# Minibinder mutants against an archaeal gamma carbonic anhydrase family protein

The target was a gamma carbonic anhydrase family protein from Archaea.

Target sequence: MFDEKKIDETCFISSRSYVSGRVTVGKDSSVWPFVSVRGDLNRVVIGQRTNVQESVTIHVTVEHEVQIGDECTIGHGAVVHGATIGDRCIIGINATVLDGAEIGEGSIVAANALVTEGSSIPPHSLVVGVPGKVIRQLGEEARRRIADNAATYVTLARHYKNVEG

Starting binder sequence: GGQPTLEELMQQYEDMMAFMQLMLEEIQAYVEARKNGMSKEEVEEILEDYEEEVDEMLAEVGNPQQAAAMRQAFDAKLQVLREELNQ

In silico complex, binder last:
Amino acid sequence: MFDEKKIDETCFISSRSYVSGRVTVGKDSSVWPFVSVRGDLNRVVIGQRTNVQESVTIHVTVEHEVQIGDECTIGHGAVVHGATIGDRCIIGINATVLDGAEIGEGSIVAANALVTEGSSIPPHSLVVGVPGKVIRQLGEEARRRIADNAATYVTLARHYKNVEG
Amino acid sequence: GGQPTLEELMQQYEDMMAFMQLMLEEIQAYVEARKNGMSKEEVEEILEDYEEEVDEMLAEVGNPQQAAAMRQAFDAKLQVLREELNQ
């Protein structure tokens, strides 16, 4: 089977993860242990300086690719299935984002939230609950925290890449 | 315009607590990295930067008793992480 992965050499990709198919991962991004990224039916594009934390599942459908922007944090155990995530977003621990959903840049999807199929979330939104609802717009402090969290993982990823090779 | 409502003030408090919790999770990740070979000095400098950031964040809180309570909660959790760093 021909390997279609395009993973920037600067990335930390845990040896305990599974990354298969049409998957692109941009500069300084990281994929942590027990993550599954499977671009078999369509492509998965992960931008730069984005961290995909432990036990995340990323999968596609024939109709829906996955695109995840730059400087994003995909929290432990989250599911991103056939969705588009804008730049500088946090997808919280155990949150689920379903087919055709679009998360506008600078948004936070809270822990355990469910963003249903086809949802269109405006930029800078806080999304909470099941089903996910935008409960308010985020301000400058949230934007700073999102950026800082992504930067932290760039630093950590570089450390672990040097230790684990 | 006008004065913030009680609901708006409660929301500001909850947001700042969530941001501080995210910072503590980042600090915890650095403490773990110390166990995996990151230098103690580098981690200590990073923790000082977080303390400065919390100072700046809390300077924007208009209620000094609330700011003090938030600082105390952050410091208590940070102290546990600093003790782990020094083991």

All structures and binding effects were computed rather than measured.

## Ile27→Met, Tyr50→Lys and Glu53→Gly

For this mutant, binding to the target probably deteriorated sharply, and the starting design remained the parent. No reliable pose emerged. On the parent's second helix, Tyr50 hydrogen-bonded to target Thr152, and Glu53 formed a salt bridge with target Arg145, despite lying near the target's acidic Asp148. Glycine cannot form that bridge and destabilizes helices, while lysine may have been repelled by Arg145. Binder Ile27 had no persistent contact.

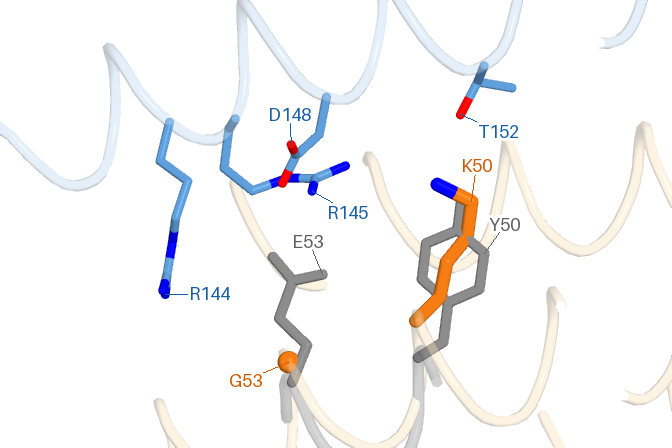
Glu53→Gly and Tyr50→Lys overlaid on the parent's pose near target Arg145, Asp148 and Thr152, with old side chains gray, new ones orange and target residues blue. In every panel, a dashed line is a polar contact in that particular model; only those that persist from model to model count as bonds in the text.

## Glu26→Ala, Asn36→His and Glu60→Lys

Grafting these mutations onto the parent greatly loosened its predicted grip, leaving the pose uncertain, and they were dropped. Glu26, on the binder's first helix, had paired with target Arg145, hydrogen-bonded to Asn149 and packed against Asn149 and Thr152. Alanine lacks both its reach and its charge, making this the likeliest cause. Binder Asn36 had contacted target His159 and Tyr160, whereas Glu60 had no regular partner.

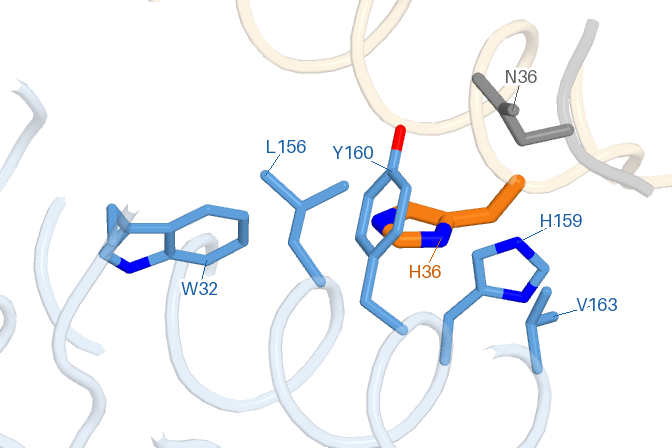
Asn36→His overlaid on the parent's pose near target His159 and Tyr160.

## Gln11→Ala, Phe19→Leu and Glu60→Lys

These mutations appeared to boost predicted binding, and the mutant became the parent. On the binder's second helix, Lys60 gained a salt bridge to target Glu141, although it also approached the positively charged Arg144. On the first helix, Leu19 preserved phenylalanine's packing against target Glu141, Ala142 and Arg145. Ala11 lost glutamine's hydrogen bond to target Arg136 but still touched it. The new charge pair may explain the gain, but no mutation was tested alone.

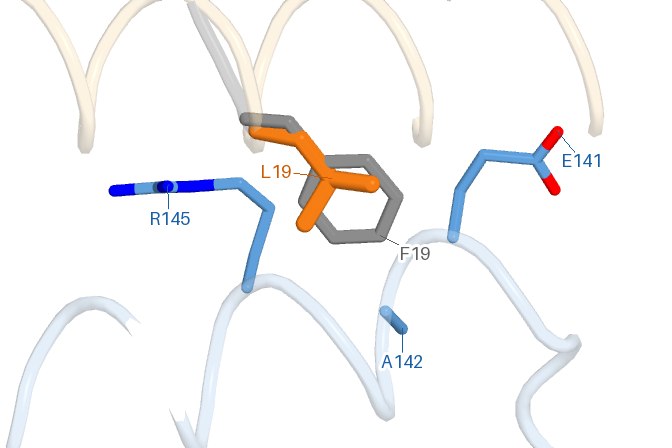
Phe19→Leu beside target Glu141, Ala142 and Arg145.

## Asp15→Glu, Leu19→Phe and Tyr30→Thr

This mutant was expected to bind far more weakly than the parent and was discarded without a dependable pose. Binder Tyr30 had covered target Thr152, Thr155 and Leu156, a patch that the short threonine probably could not span. Lengthening binder Asp15 kept its charge but may have misaligned its salt bridge to target Arg136. Phe19 had been accommodated in the starting design and was a less likely cause.

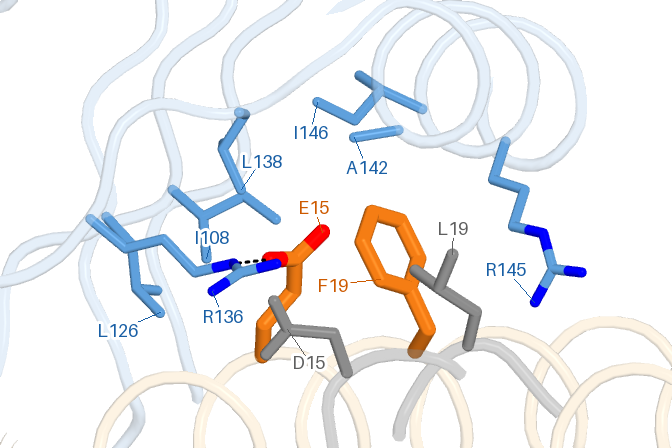
Leu19→Phe and Asp15→Glu near target Arg136, Ala142 and Arg145.

## Asn36→His and Tyr50→Lys

Under these mutations, modelled binding was much worse, with no well-defined pose, so the parent was kept. Binder Asn36 had packed against target Tyr160 and made a backbone hydrogen bond to His159, which need not depend on the side chain. Suspicion therefore fell more on Lys50, which replaced the ring that had hydrogen-bonded to target Thr152 with a flexible positive charge.

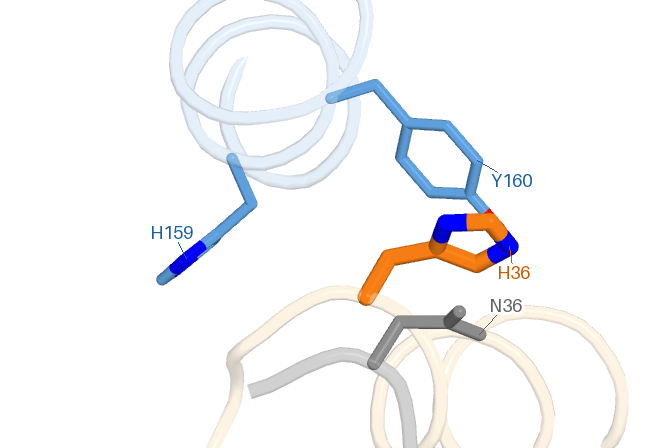
Asn36→His beside target His159 and Tyr160.

## Ile27→Met and Tyr30→Leu

Binding probably deteriorated steeply for this mutant, which could not be placed reliably and was set aside. Leucine kept binder position 30 hydrophobic but lacked the broad ring that had rested on target Thr152, Thr155 and Leu156. Binder Ile27 lay outside the stable interface, though an effect of methionine on the fold could not be excluded.

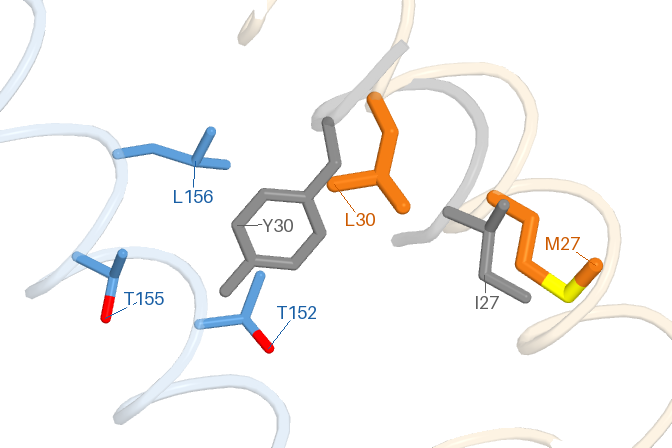
Tyr30→Leu and Ile27→Met overlaid on the parent's pose near target Thr152, Thr155 and Leu156.

## Leu22→Ile, Asn36→His and Glu42→Phe

Adding these mutations improved the parent's predicted grip, and all were carried forward. On the binder's first helix, Leu22 had only grazed target Ile90, Arg145 and Asn149, whereas Ile22 packed against the latter two. Its branching close to the backbone may have suited this space better. His36 retained asparagine's contacts with target His159 and Tyr160, suggesting that it had not by itself caused the earlier losses. Binder position 42 made no lasting contact before or after.

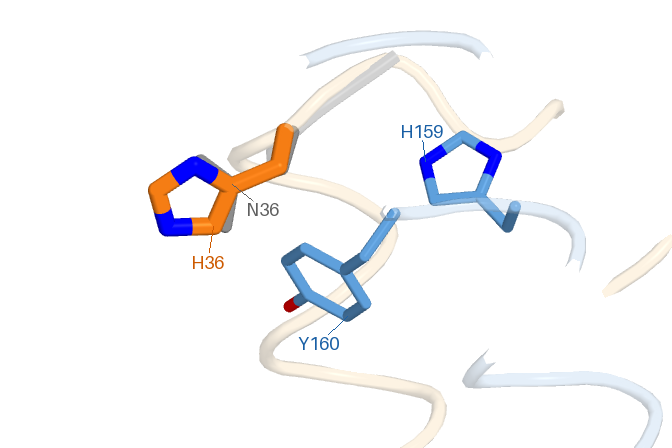
Asn36→His next to target His159 and Tyr160.

## Gln21→Glu and Tyr30→Leu

This pair appeared to compromise predicted binding severely, gave no trustworthy pose and was not retained. Binder Gln21 had no regular target partner, while Tyr30 packed against target Thr152 and Leu156. Leu30 had now accompanied a large drop alongside different mutations, strengthening the inference that this patch favored an aromatic ring.

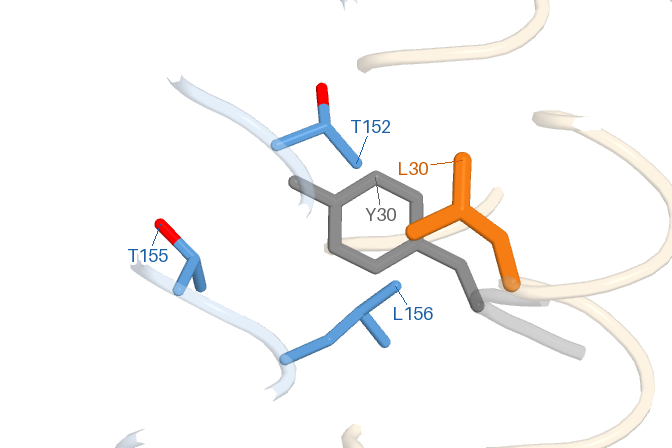
Tyr30→Leu facing target Thr152, Thr155 and Leu156.

## Leu19→His, Glu32→Arg and Met38→Ile

Expected binding was far weaker than the parent's, and the mutant was dropped with its pose unresolved. Polar histidine may have suited the packing against target Glu141, Ala142 and Arg145 less well than binder Leu19. In the binder's loop, isoleucine shortened Met38, which had rested on target His159. Binder Glu32 had only brushed target Tyr160, so the effect of reversing its charge was unclear.

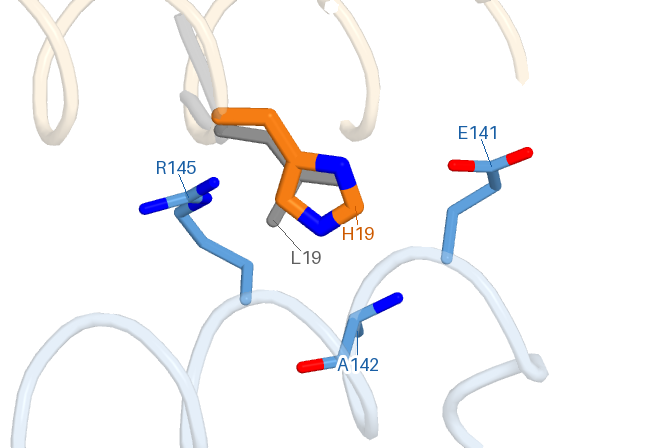
Leu19→His overlaid on the parent's pose near target Glu141, Ala142 and Arg145.

## Ile22→Tyr and Ala29→Tyr

With these tyrosines, computed binding was much worse, no convincing pose was found, and the parent stood. Binder Ile22 had fitted against target Arg145 and Asn149, and Ala29 had lightly touched target Tyr153 and Leu156. Large rings at these inward-facing positions may have held the binder's first helix away from the target.

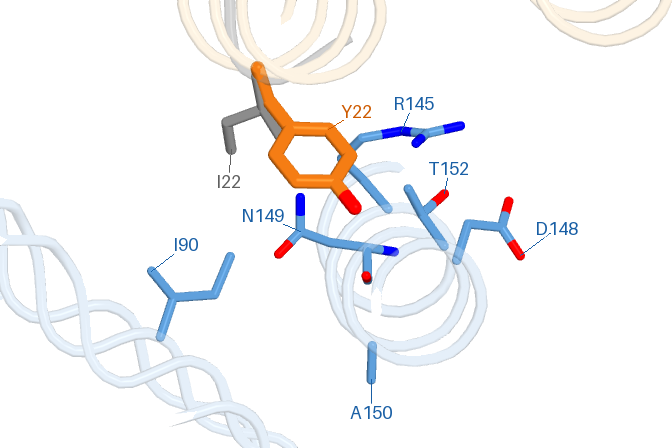
Ile22→Tyr overlaid on the parent's pose near target Ile90, Arg145 and Asn149.

## Leu19→Met, Tyr30→Lys and Glu32→Asp

For this mutant, binding probably fell markedly, and it was discarded without a credible pose. Lys30 was the leading suspect, since it put a charge where the binder's ring had covered target Thr152 and Leu156. Binder Met19 and Asp32 were more conservative changes, at the packing site around target Ala142 and the marginal contact with Tyr160, respectively.

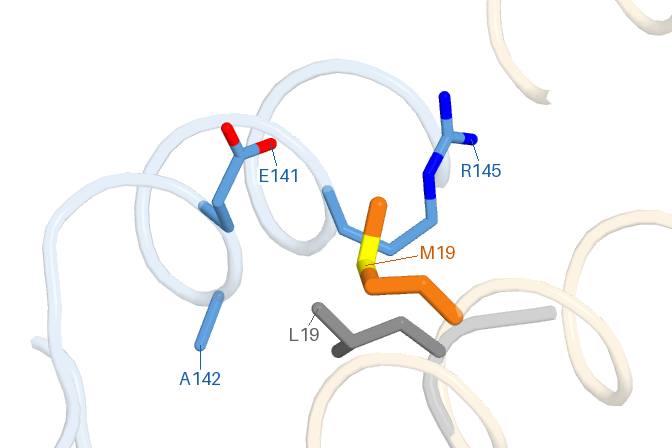
Leu19→Met overlaid on the parent's pose near target Glu141, Ala142 and Arg145.

## Leu19→Tyr, Ile22→Leu and Ala33→Val

Introducing these mutations greatly loosened the predicted grip and left the placement doubtful, so none was kept. Binder Ala33 had packed against target Tyr160, where valine may have been too bulky. Because phenylalanine had fitted at binder position 19, any penalty from tyrosine near target Ala142 more plausibly came from its hydroxyl. Leu22 restored a residue that had been tolerated earlier, with looser contact.

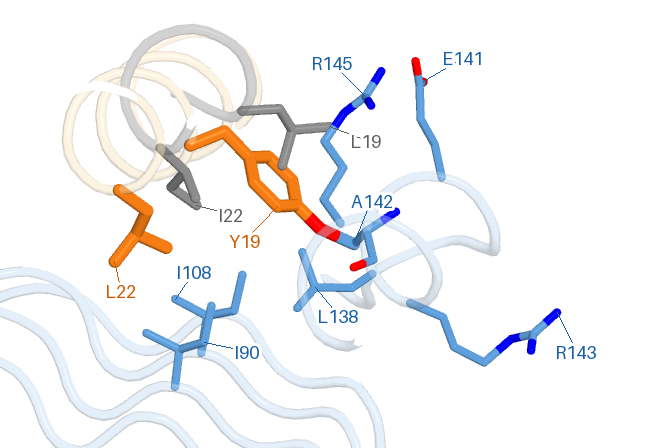
Leu19→Tyr and Ile22→Leu near target Ile90, Glu141, Ala142 and Arg145.

## Glu14→Lys and Met38→Gly

These mutations appeared to compromise modelled binding heavily, yielded no secure pose and were dropped. They struck opposite ends of the interface. Binder Glu14 had formed a salt bridge with Arg136 on a target strand, which lysine would be expected to repel. Gly38 removed the binder side chain that had lain against target His159.

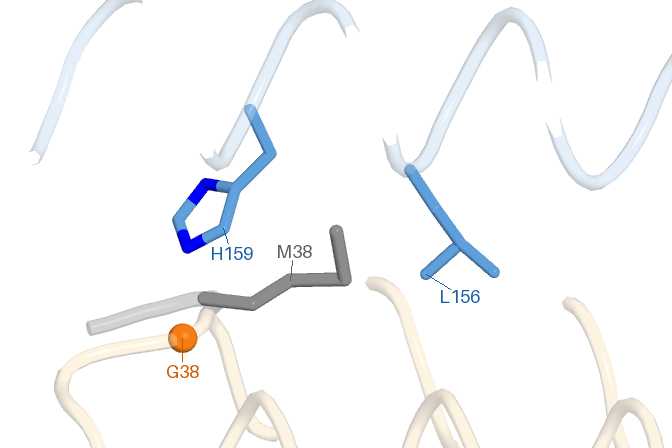
Met38→Gly overlaid on the parent's pose near target Leu156 and His159.

## Ala11→Glu, Glu32→Gly and Met38→Val

This mutant was expected to bind far more weakly, and the parent was retained. Binder Glu11 still packed against target Arg136 but gained no salt bridge, and Val38 still touched target His159. However, Gly32 lost glutamate's slight contact with target Tyr160, binder Ala33 no longer packed against that residue, and His36 lost its backbone hydrogen bond to target His159. Glycine in the helix or the shorter loop residue may have displaced this end of the binder.

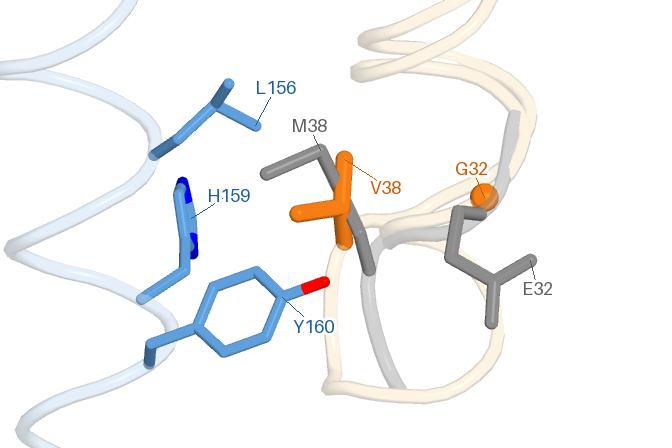
Met38→Val and Glu32→Gly near target Leu156, His159 and Tyr160.

## Leu6→Pro and Tyr30→Trp

Under these mutations, predicted binding was better, and both were kept. Binder Trp30 covered target Thr155 as well as Thr152 and Leu156, which the parent's tyrosine had reached. Binder His36 gained a hydrogen bond to target Tyr160, while Glu26 lost one to Thr152. Position 6, near the binder's N-terminus, had no persistent contact in either form, so the larger ring was the likelier source of the gain.

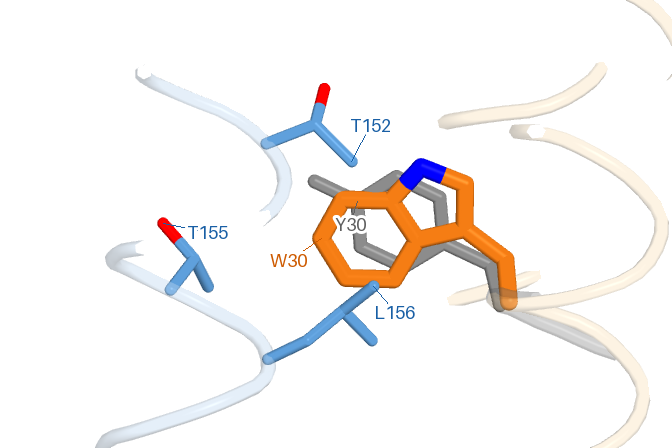
Tyr30→Trp against target Thr152, Thr155 and Leu156.

## Final design and target preferences

The best design carried Leu6→Pro, Gln11→Ala, Phe19→Leu, Leu22→Ile, Tyr30→Trp, Asn36→His, Glu42→Phe and Glu60→Lys. It was predicted to bind far better than the starting design, with a confidently modelled interface.

Final binder sequence: GGQPTPEELMAQYEDMMALMQIMLEEIQAWVEARKHGMSKEFVEEILEDYEEEVDEMLAKVGNPQQAAAMRQAFDAKLQVLREELNQ

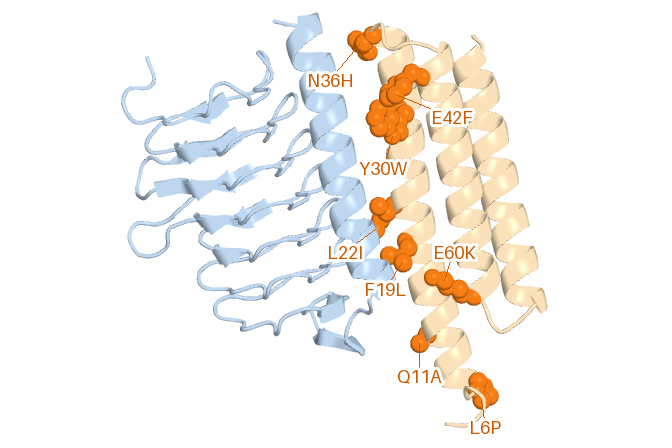
The final complex, with the target pale blue, the binder pale orange and side chains that differ from the start as orange spheres.

Because every mutant combined mutations, preferences at single positions remained inferences. The predictions favored complementary charges, with binder Glu14 and Asp15 facing target Arg136, Glu26 and Glu53 facing Arg145, and Lys60 facing Glu141. They favored nonpolar packing by binder Leu19, Ile22 and Met23 around target Arg145, and a broad aromatic side chain at position 30, preferably tryptophan, over target Thr152, Thr155 and Leu156. At the loop end, they favored binder His36 and the long Met38 against target His159 and Tyr160.

The predictions disfavored removing or reversing the interface acids, non-aromatic residues at binder position 30, polar rings at 19, lysine at 50, added bulk at 22, 29 or 33, shorter side chains at 38, and glycine within the helices.